Student: A lone phenylalanine sits among the leucines of this site on the target, a protein-tyrosine-phosphatase from Leptospira. The binder is a helical minibinder of 63 residues.

Target sequence: MKEKIKVLFICLGNICRSPAAEGAFKNLVKQRKLDHLFEIDSCGTSGYHDGELADPRTRKVAETRGIRLTHLSRKLTKSDLIHFDYLLVMDENNFHEVRSLTNESKIQDKILLFGKFRSDAGAPIVPDPYYKNETAFEKVQDLVEDCSLGFLNFLGEIE

Starting binder: DAAEQFRTLLRLQRRYKGNPELRAAIRSLYRELVNNLDSPRAERRFLRKFARLLRRARRADSQ

Computed backbone of the complex, before any changes:
Amino acid sequence: MKEKIKVLFICLGNICRSPAAEGAFKNLVKQRKLDHLFEIDSCGTSGYHDGELADPRTRKVAETRGIRLTHLSRKLTKSDLIHFDYLLVMDENNFHEVRSLTNESKIQDKILLFGKFRSDAGAPIVPDPYYKNETAFEKVQDLVEDCSLGFLNFLGEIE
Amino acid sequence: DAAEQFRTLLRLQRRYKGNPELRAAIRSLYRELVNNLDSPRAERRFLRKFARLLRRARRADSQ
């Protein structure tokens, strides 16, 4: 039986950061011909944007990288915490929000800051671009692409 | 096939986590698979190392 590696990207609204991260990681594993080994999704700690496509600015930047984002926003559920192997959060607020949904250490151990997988010496977070300019959206895209490769490398280093 | 090589390397990583030499070899090949198979020459080099790793693993199991 061949299990998929199940990865969930989580931010606040599921319209900017986590859809970009989802798209970047899907694109990476597809380019490596590894896509069928992964189940990849994203969601938000808030349901405010449920049913919406990613922010137009996020979609525009992704398209310049050859990535079409079709994901519709959805709120994180408690069943997600059980189903997914990795819960990749974008910032400390996301981390604490997701961690607060369970007391089980086995589930809490799945929660990782996605920004920690960046290749350079920067903060281990993906900053929220929502109230910022187009340059911020481009920086988020660059960072989630970089962190996607770092996360894929990390999977081969787990002890 | 990349998918099978990927699964095999992850399985070997778990199986040989107590063997520093095999762990190092597995990590090196995993990184090559993920980052660097951009030419036929790189792919041939990878496949030779992968076959050598599998022989080393079989020998370790027969000990």

Tutor: All the structures and outcomes we discuss are computed, not measured. Each mutant is built on the best binder so far, the working design, and compared with it.

Student: What does Asn36Gly + Ala60Val do? Binder Asn36 is in a loop and Ala60 in helix 3, and neither keeps in contact with the target.

Tutor: The pair gives a large predicted gain and enters the working design. Gly36 grazes target Arg32, while Val60 makes no lasting contact. Binder Asn35 gains a backbone hydrogen bond to Arg32, and binder Arg7 leaves target Lys2. A flexible glycine may let the end of helix 2 settle against the target, but the credit cannot be assigned to either change.

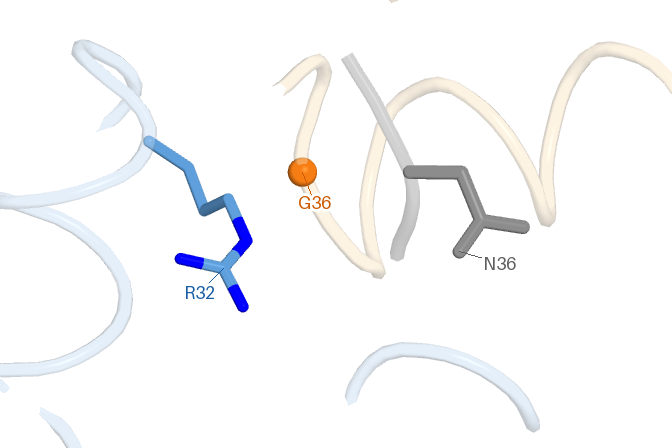
Asn36Gly beside target Arg32, with the old side chain in gray, the new residue in orange and the target in blue. Dashes in these pictures mark polar contacts in a single prediction; the discussion ignores those that don't recur across predictions.

Student: And Ala2Pro, at the start of helix 1? The alanine only brushes target Arg32, Lys33 and Leu34.

Tutor: The predicted effect is about neutral, so Ala2 stays. Proline rests against target Lys33, with no evident benefit. It is probably tolerated because the first turn of a helix does not need the backbone NH that proline lacks.

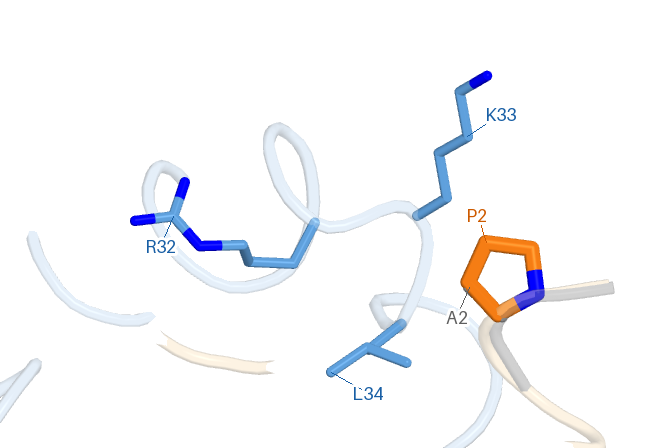
Ala2Pro with target Arg32, Lys33 and Leu34.

Student: In helix 2, binder Val34 lies against target Leu152 and Asn153 and makes a backbone hydrogen bond to target Arg32. How does Val34Ile fare?

Tutor: It is computed to be unfavorable. Isoleucine keeps those contacts, but neighboring binder Asn35 loses its hydrogen bond to target Asn153. The extra carbon may crowd a snug spot and disturb that polar pair.

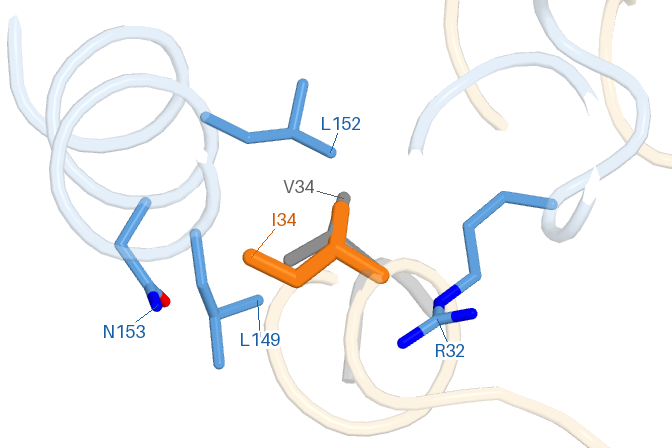
Val34Ile among target Arg32, Leu149, Leu152 and Asn153.

Student: What about Tyr30Met in the same helix? The tyrosine hydrogen-bonds to the backbone of target Leu152 and Gly156, and leans on Asn153 and Gly156.

Tutor: That is a predicted loss. Methionine keeps only the packing against Gly156. Binder Phe6 also loses target Ile5 and Phe38, and binder Asn35 its bond to Asn153, although binder Arg7 regains target Lys2. The tyrosine's ring and hydroxyl probably help seat the whole binder, and methionine supplies neither.

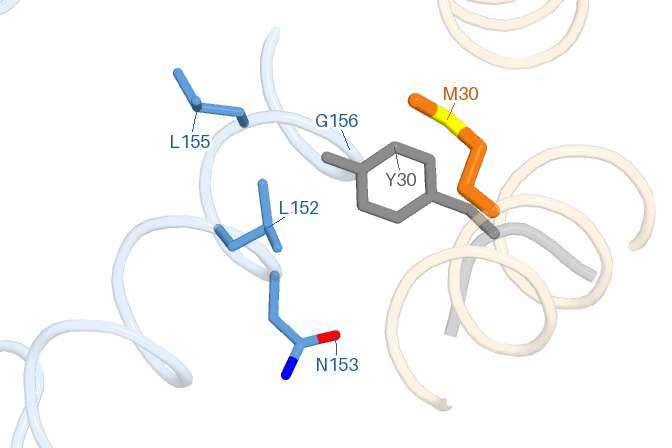
Tyr30Met with target Leu152, Asn153, Leu155 and Gly156.

Student: Binder Phe6, in helix 1, nestles among target Ile5, Leu34, Leu37 and Phe38. What happens with Phe6Asp?

Tutor: The predicted effect is strongly negative. The binder can no longer be placed reliably, so there are no new contacts to describe. A short, charged side chain would leave this hydrophobic patch unfilled and be costly to bury.

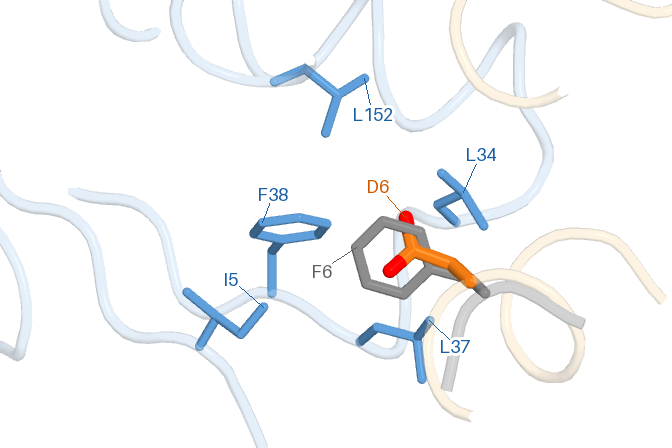
Phe6Asp laid onto the earlier design's pose, with target Ile5, Leu34, Leu37, Phe38 and Leu152.

Student: Next door, binder Arg7 rests on target Leu37. What of Arg7Gln?

Tutor: It is computed to be favorable, and Gln7 joins the working design. Glutamine rests on Leu37 too, so the contacts do not explain the gain. One possibility is that removing a positive charge helps near target Lys2.

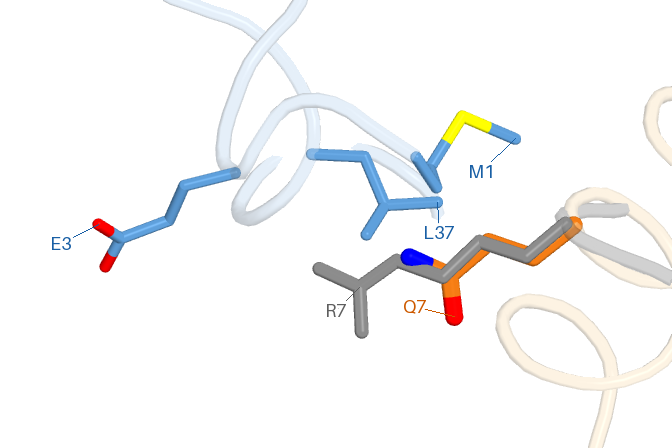
Arg7Gln with target Met1, Glu3 and Leu37.

Student: How about Tyr30Ala? The binder's tyrosine now lies against target Asn153, Leu155 and Gly156, and still bonds to the backbone of Leu152 and Gly156.

Tutor: A large predicted loss follows. Alanine scarcely reaches Gly156. Binder Phe6 loses target Ile5, Phe38 and Leu152 and meets Gly156 instead, while binder Ala3 picks up target His36. As with methionine, the effects spread to helix 1, suggesting that Tyr30 helps set the binder's orientation.

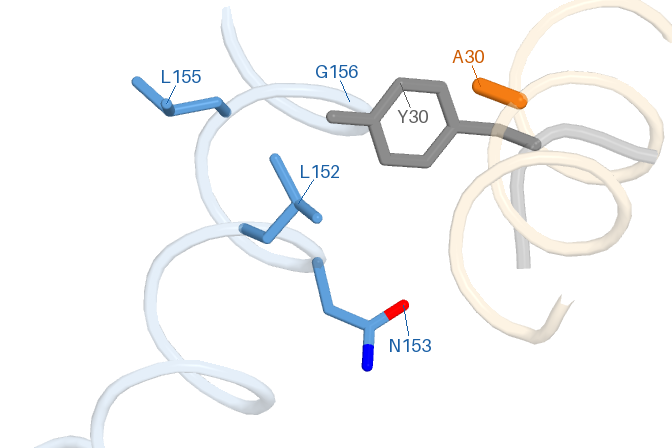
Tyr30Ala with target Leu152, Asn153, Leu155 and Gly156.

Student: And the mutant Gln7Arg + Ala25Arg? Binder Gln7 touches target Leu37, while Ala25, in helix 2, has no regular partner on the target.

Tutor: Together they are computed to be unfavorable. Arg7 contacts target Lys2 and Leu37, and Arg25 finds no lasting partner. This agrees with the earlier preference for glutamine at position 7, perhaps through charge repulsion, though Arg25's share is unknown.

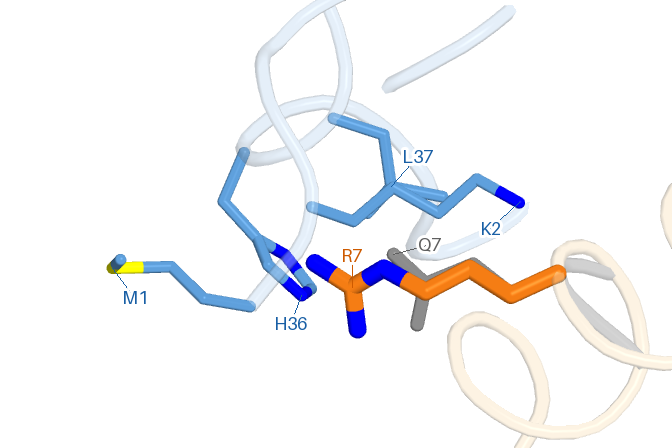
Gln7Arg with target Met1, Lys2, His36 and Leu37.

Student: In the working design, Phe6 touches target Ile5, Leu34, Leu37, Phe38 and Leu152. What does Phe6Trp do?

Tutor: Its predicted effect is negative. Tryptophan loses Leu152 and keeps the rest. It is still aromatic, but its larger ring system probably matches the shape of the patch less well.

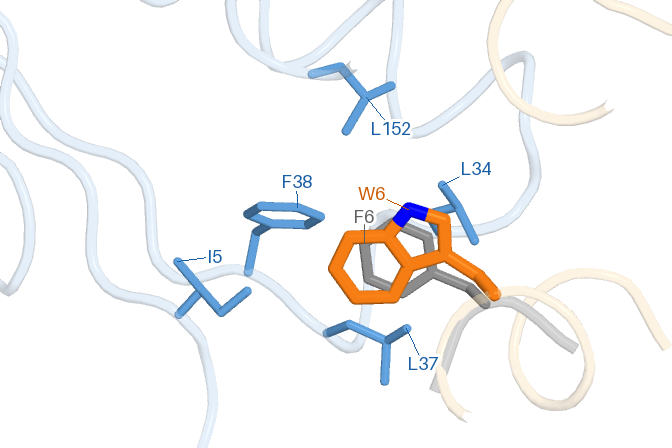
Phe6Trp among target Ile5, Leu34, Leu37, Phe38 and Leu152.

Student: What about Phe6Val + Val34Tyr? Binder Phe6 occupies that patch, and Val34 has its backbone bond to target Arg32 and its packing against Leu152 and Asn153.

Tutor: This mutant is computed to be highly unfavorable, and no dependable bound arrangement emerges. Valine may be too short at position 6 and tyrosine too bulky at 34, but their effects cannot be separated.

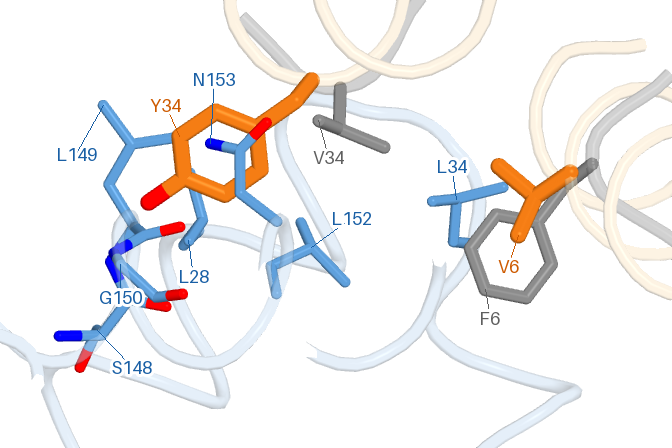
Phe6Val + Val34Tyr laid onto the earlier design's pose, with target residues including Leu34, Leu149, Leu152 and Asn153.

Student: And Phe6Met, starting from the same ring contacts with target Ile5, Leu34, Leu37, Phe38 and Leu152?

Tutor: It brings a predicted loss. Methionine reaches Leu34, Leu37 and Phe38 but misses Ile5 and Leu152. Taken with tryptophan, this suggests that being hydrophobic is not enough, and that phenylalanine's size and flat shape matter.

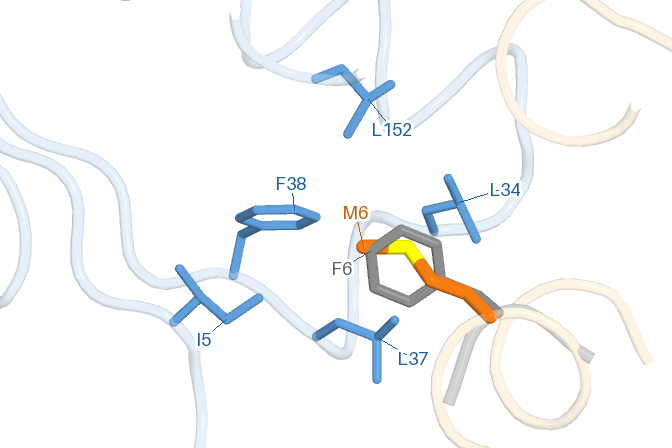
Phe6Met among target Ile5, Leu34, Leu37, Phe38 and Leu152.

Student: How does Val34Ala fare? The binder's valine sits against target Leu152 and Asn153, with its backbone bond to Arg32.

Tutor: The change is computed to be unfavorable. Alanine retains the backbone bond and Leu152, but no longer packs against Asn153. Since isoleucine also falls behind, the space seems best suited to something of valine's size.

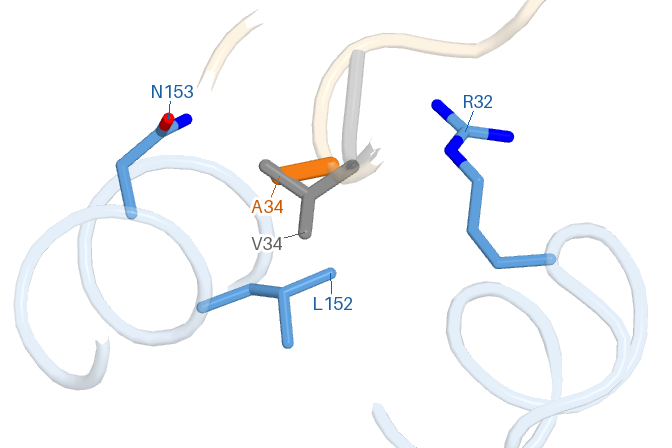
Val34Ala with target Arg32, Leu152 and Asn153.

Student: Binder Asn35, at the end of helix 2, hydrogen-bonds to target Asn153 and has a backbone bond to target Arg32. What happens with Asn35Asp?

Tutor: The predicted effect is negative. The backbone bond survives, but the one to Asn153 goes. Aspartate has nearly the same shape as asparagine, so the likely cause is its charge or its lack of an amide NH2 to donate a hydrogen bond.

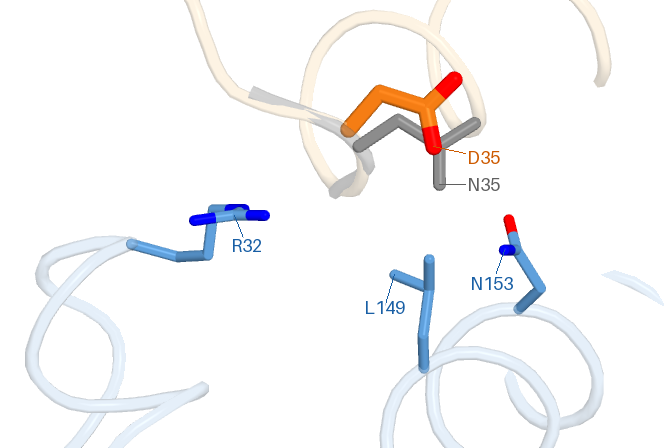
Asn35Asp with target Arg32, Leu149 and Asn153.

Student: In helix 1, binder Gln13 skims the target's tail at Gly156, Glu157, Ile158 and Glu159. What does Gln13Asp do?

Tutor: It yields a predicted gain, and the working design takes on Asp13. The aspartate itself only grazes Gly156 and Ile158, but binder Arg23 and Arg27 both gain hydrogen bonds to the backbone of target Ile158. The benefit may be indirect, with the carboxylate helping to position those arginines along the tail.

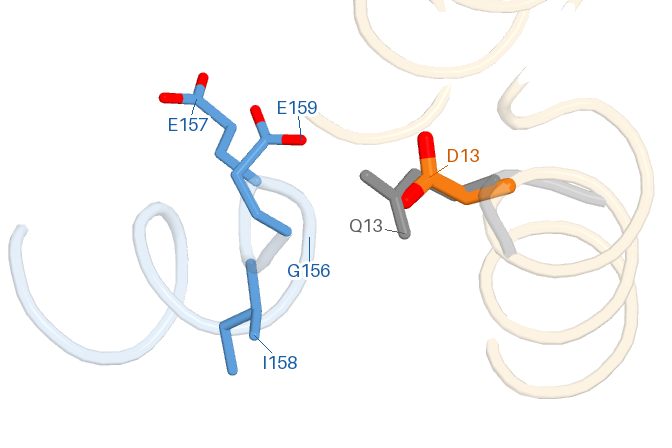
Gln13Asp beside target Gly156, Glu157, Ile158 and Glu159.

Student: With Asp13 in place, what does Val34Ala do? The valine still meets target Leu152 and Asn153 and bonds through the backbone to Arg32.

Tutor: Here the predicted loss is large, and the binder's placement becomes uncertain. Reduced packing is again a plausible cause, but the contacts do not show why the same change costs more in this background.

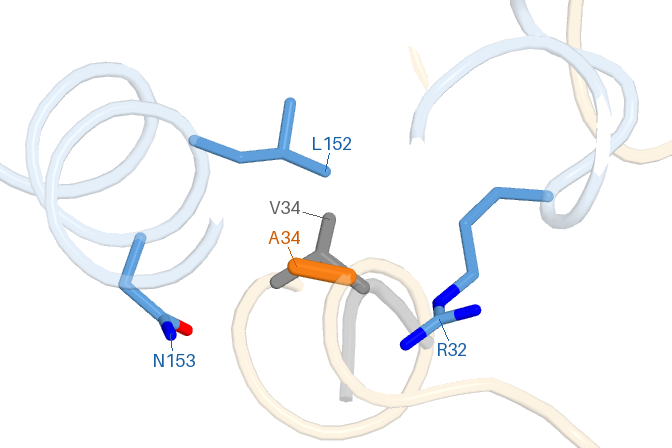
Val34Ala with target Arg32, Leu152 and Asn153.

Student: And Phe6Trp + Val34Ala? Binder Phe6 now contacts target Ile5, Leu34, Leu37 and Phe38, while Val34 has the partners I just named.

Tutor: The pair is computed to be strongly unfavorable, with no trustworthy docked position. Val34Ala alone already gives a large predicted loss on this working design, so tryptophan's part is unclear. Extra bulk at position 6 apparently does not make up for less at 34.

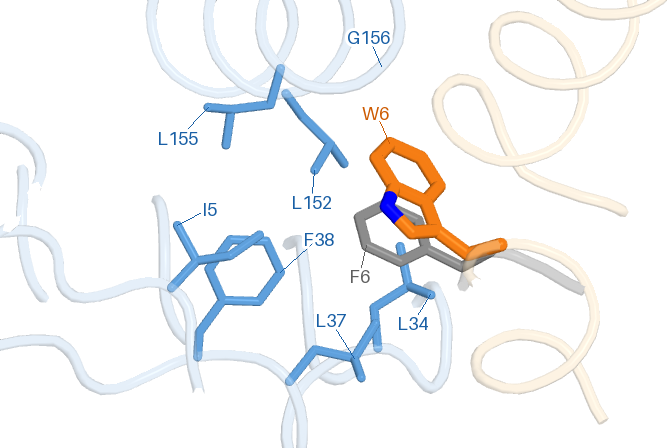
Phe6Trp with target Ile5, Leu34, Leu37, Phe38, Leu152, Leu155 and Gly156.

Student: Which design comes out best overall?

Tutor: The one carrying Arg7Gln + Gln13Asp + Asn36Gly + Ala60Val. It shows a large predicted gain over the start, and its interface is modelled with confidence.

Its sequence is: DAAEQFQTLLRLDRRYKGNPELRAAIRSLYRELVNGLDSPRAERRFLRKFARLLRRARRVDSQ

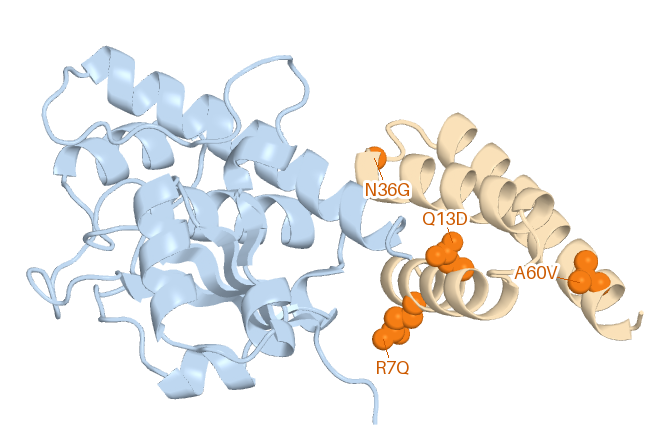
The whole final complex, with the target in pale blue, the binder in pale orange and the side chains that differ from the start as orange spheres.

Student: So what does this target want from a binder?

Tutor: The predictions favor an interface built on binder positions 6, 30, 34 and 35. Phenylalanine suits position 6, against target Ile5, Leu34, Leu37 and Phe38. Tyrosine suits 30, where it bonds to the backbone of target Leu152 and covers Asn153, Leu155 and Gly156. A compact valine at 34 fits against target Leu152 and Asn153, a neutral amide at 35 bonds to Asn153, and both make backbone bonds to target Arg32.

Around that core, the predictions favor glutamine over arginine at binder position 7, aspartate at 13, and Gly36 with Val60 as a pair. Binder Arg23 and Arg27 form modelled salt bridges with target Glu159, and binder Arg31 with target Glu157. Positive charge therefore appears to suit the acidic tail, although no mutant tests those arginines.

The predictions argue against putting a charge, a larger ring or a flexible chain at position 6, giving up the phenol at 30, making 34 larger or smaller, or turning the amide at 35 into an acid.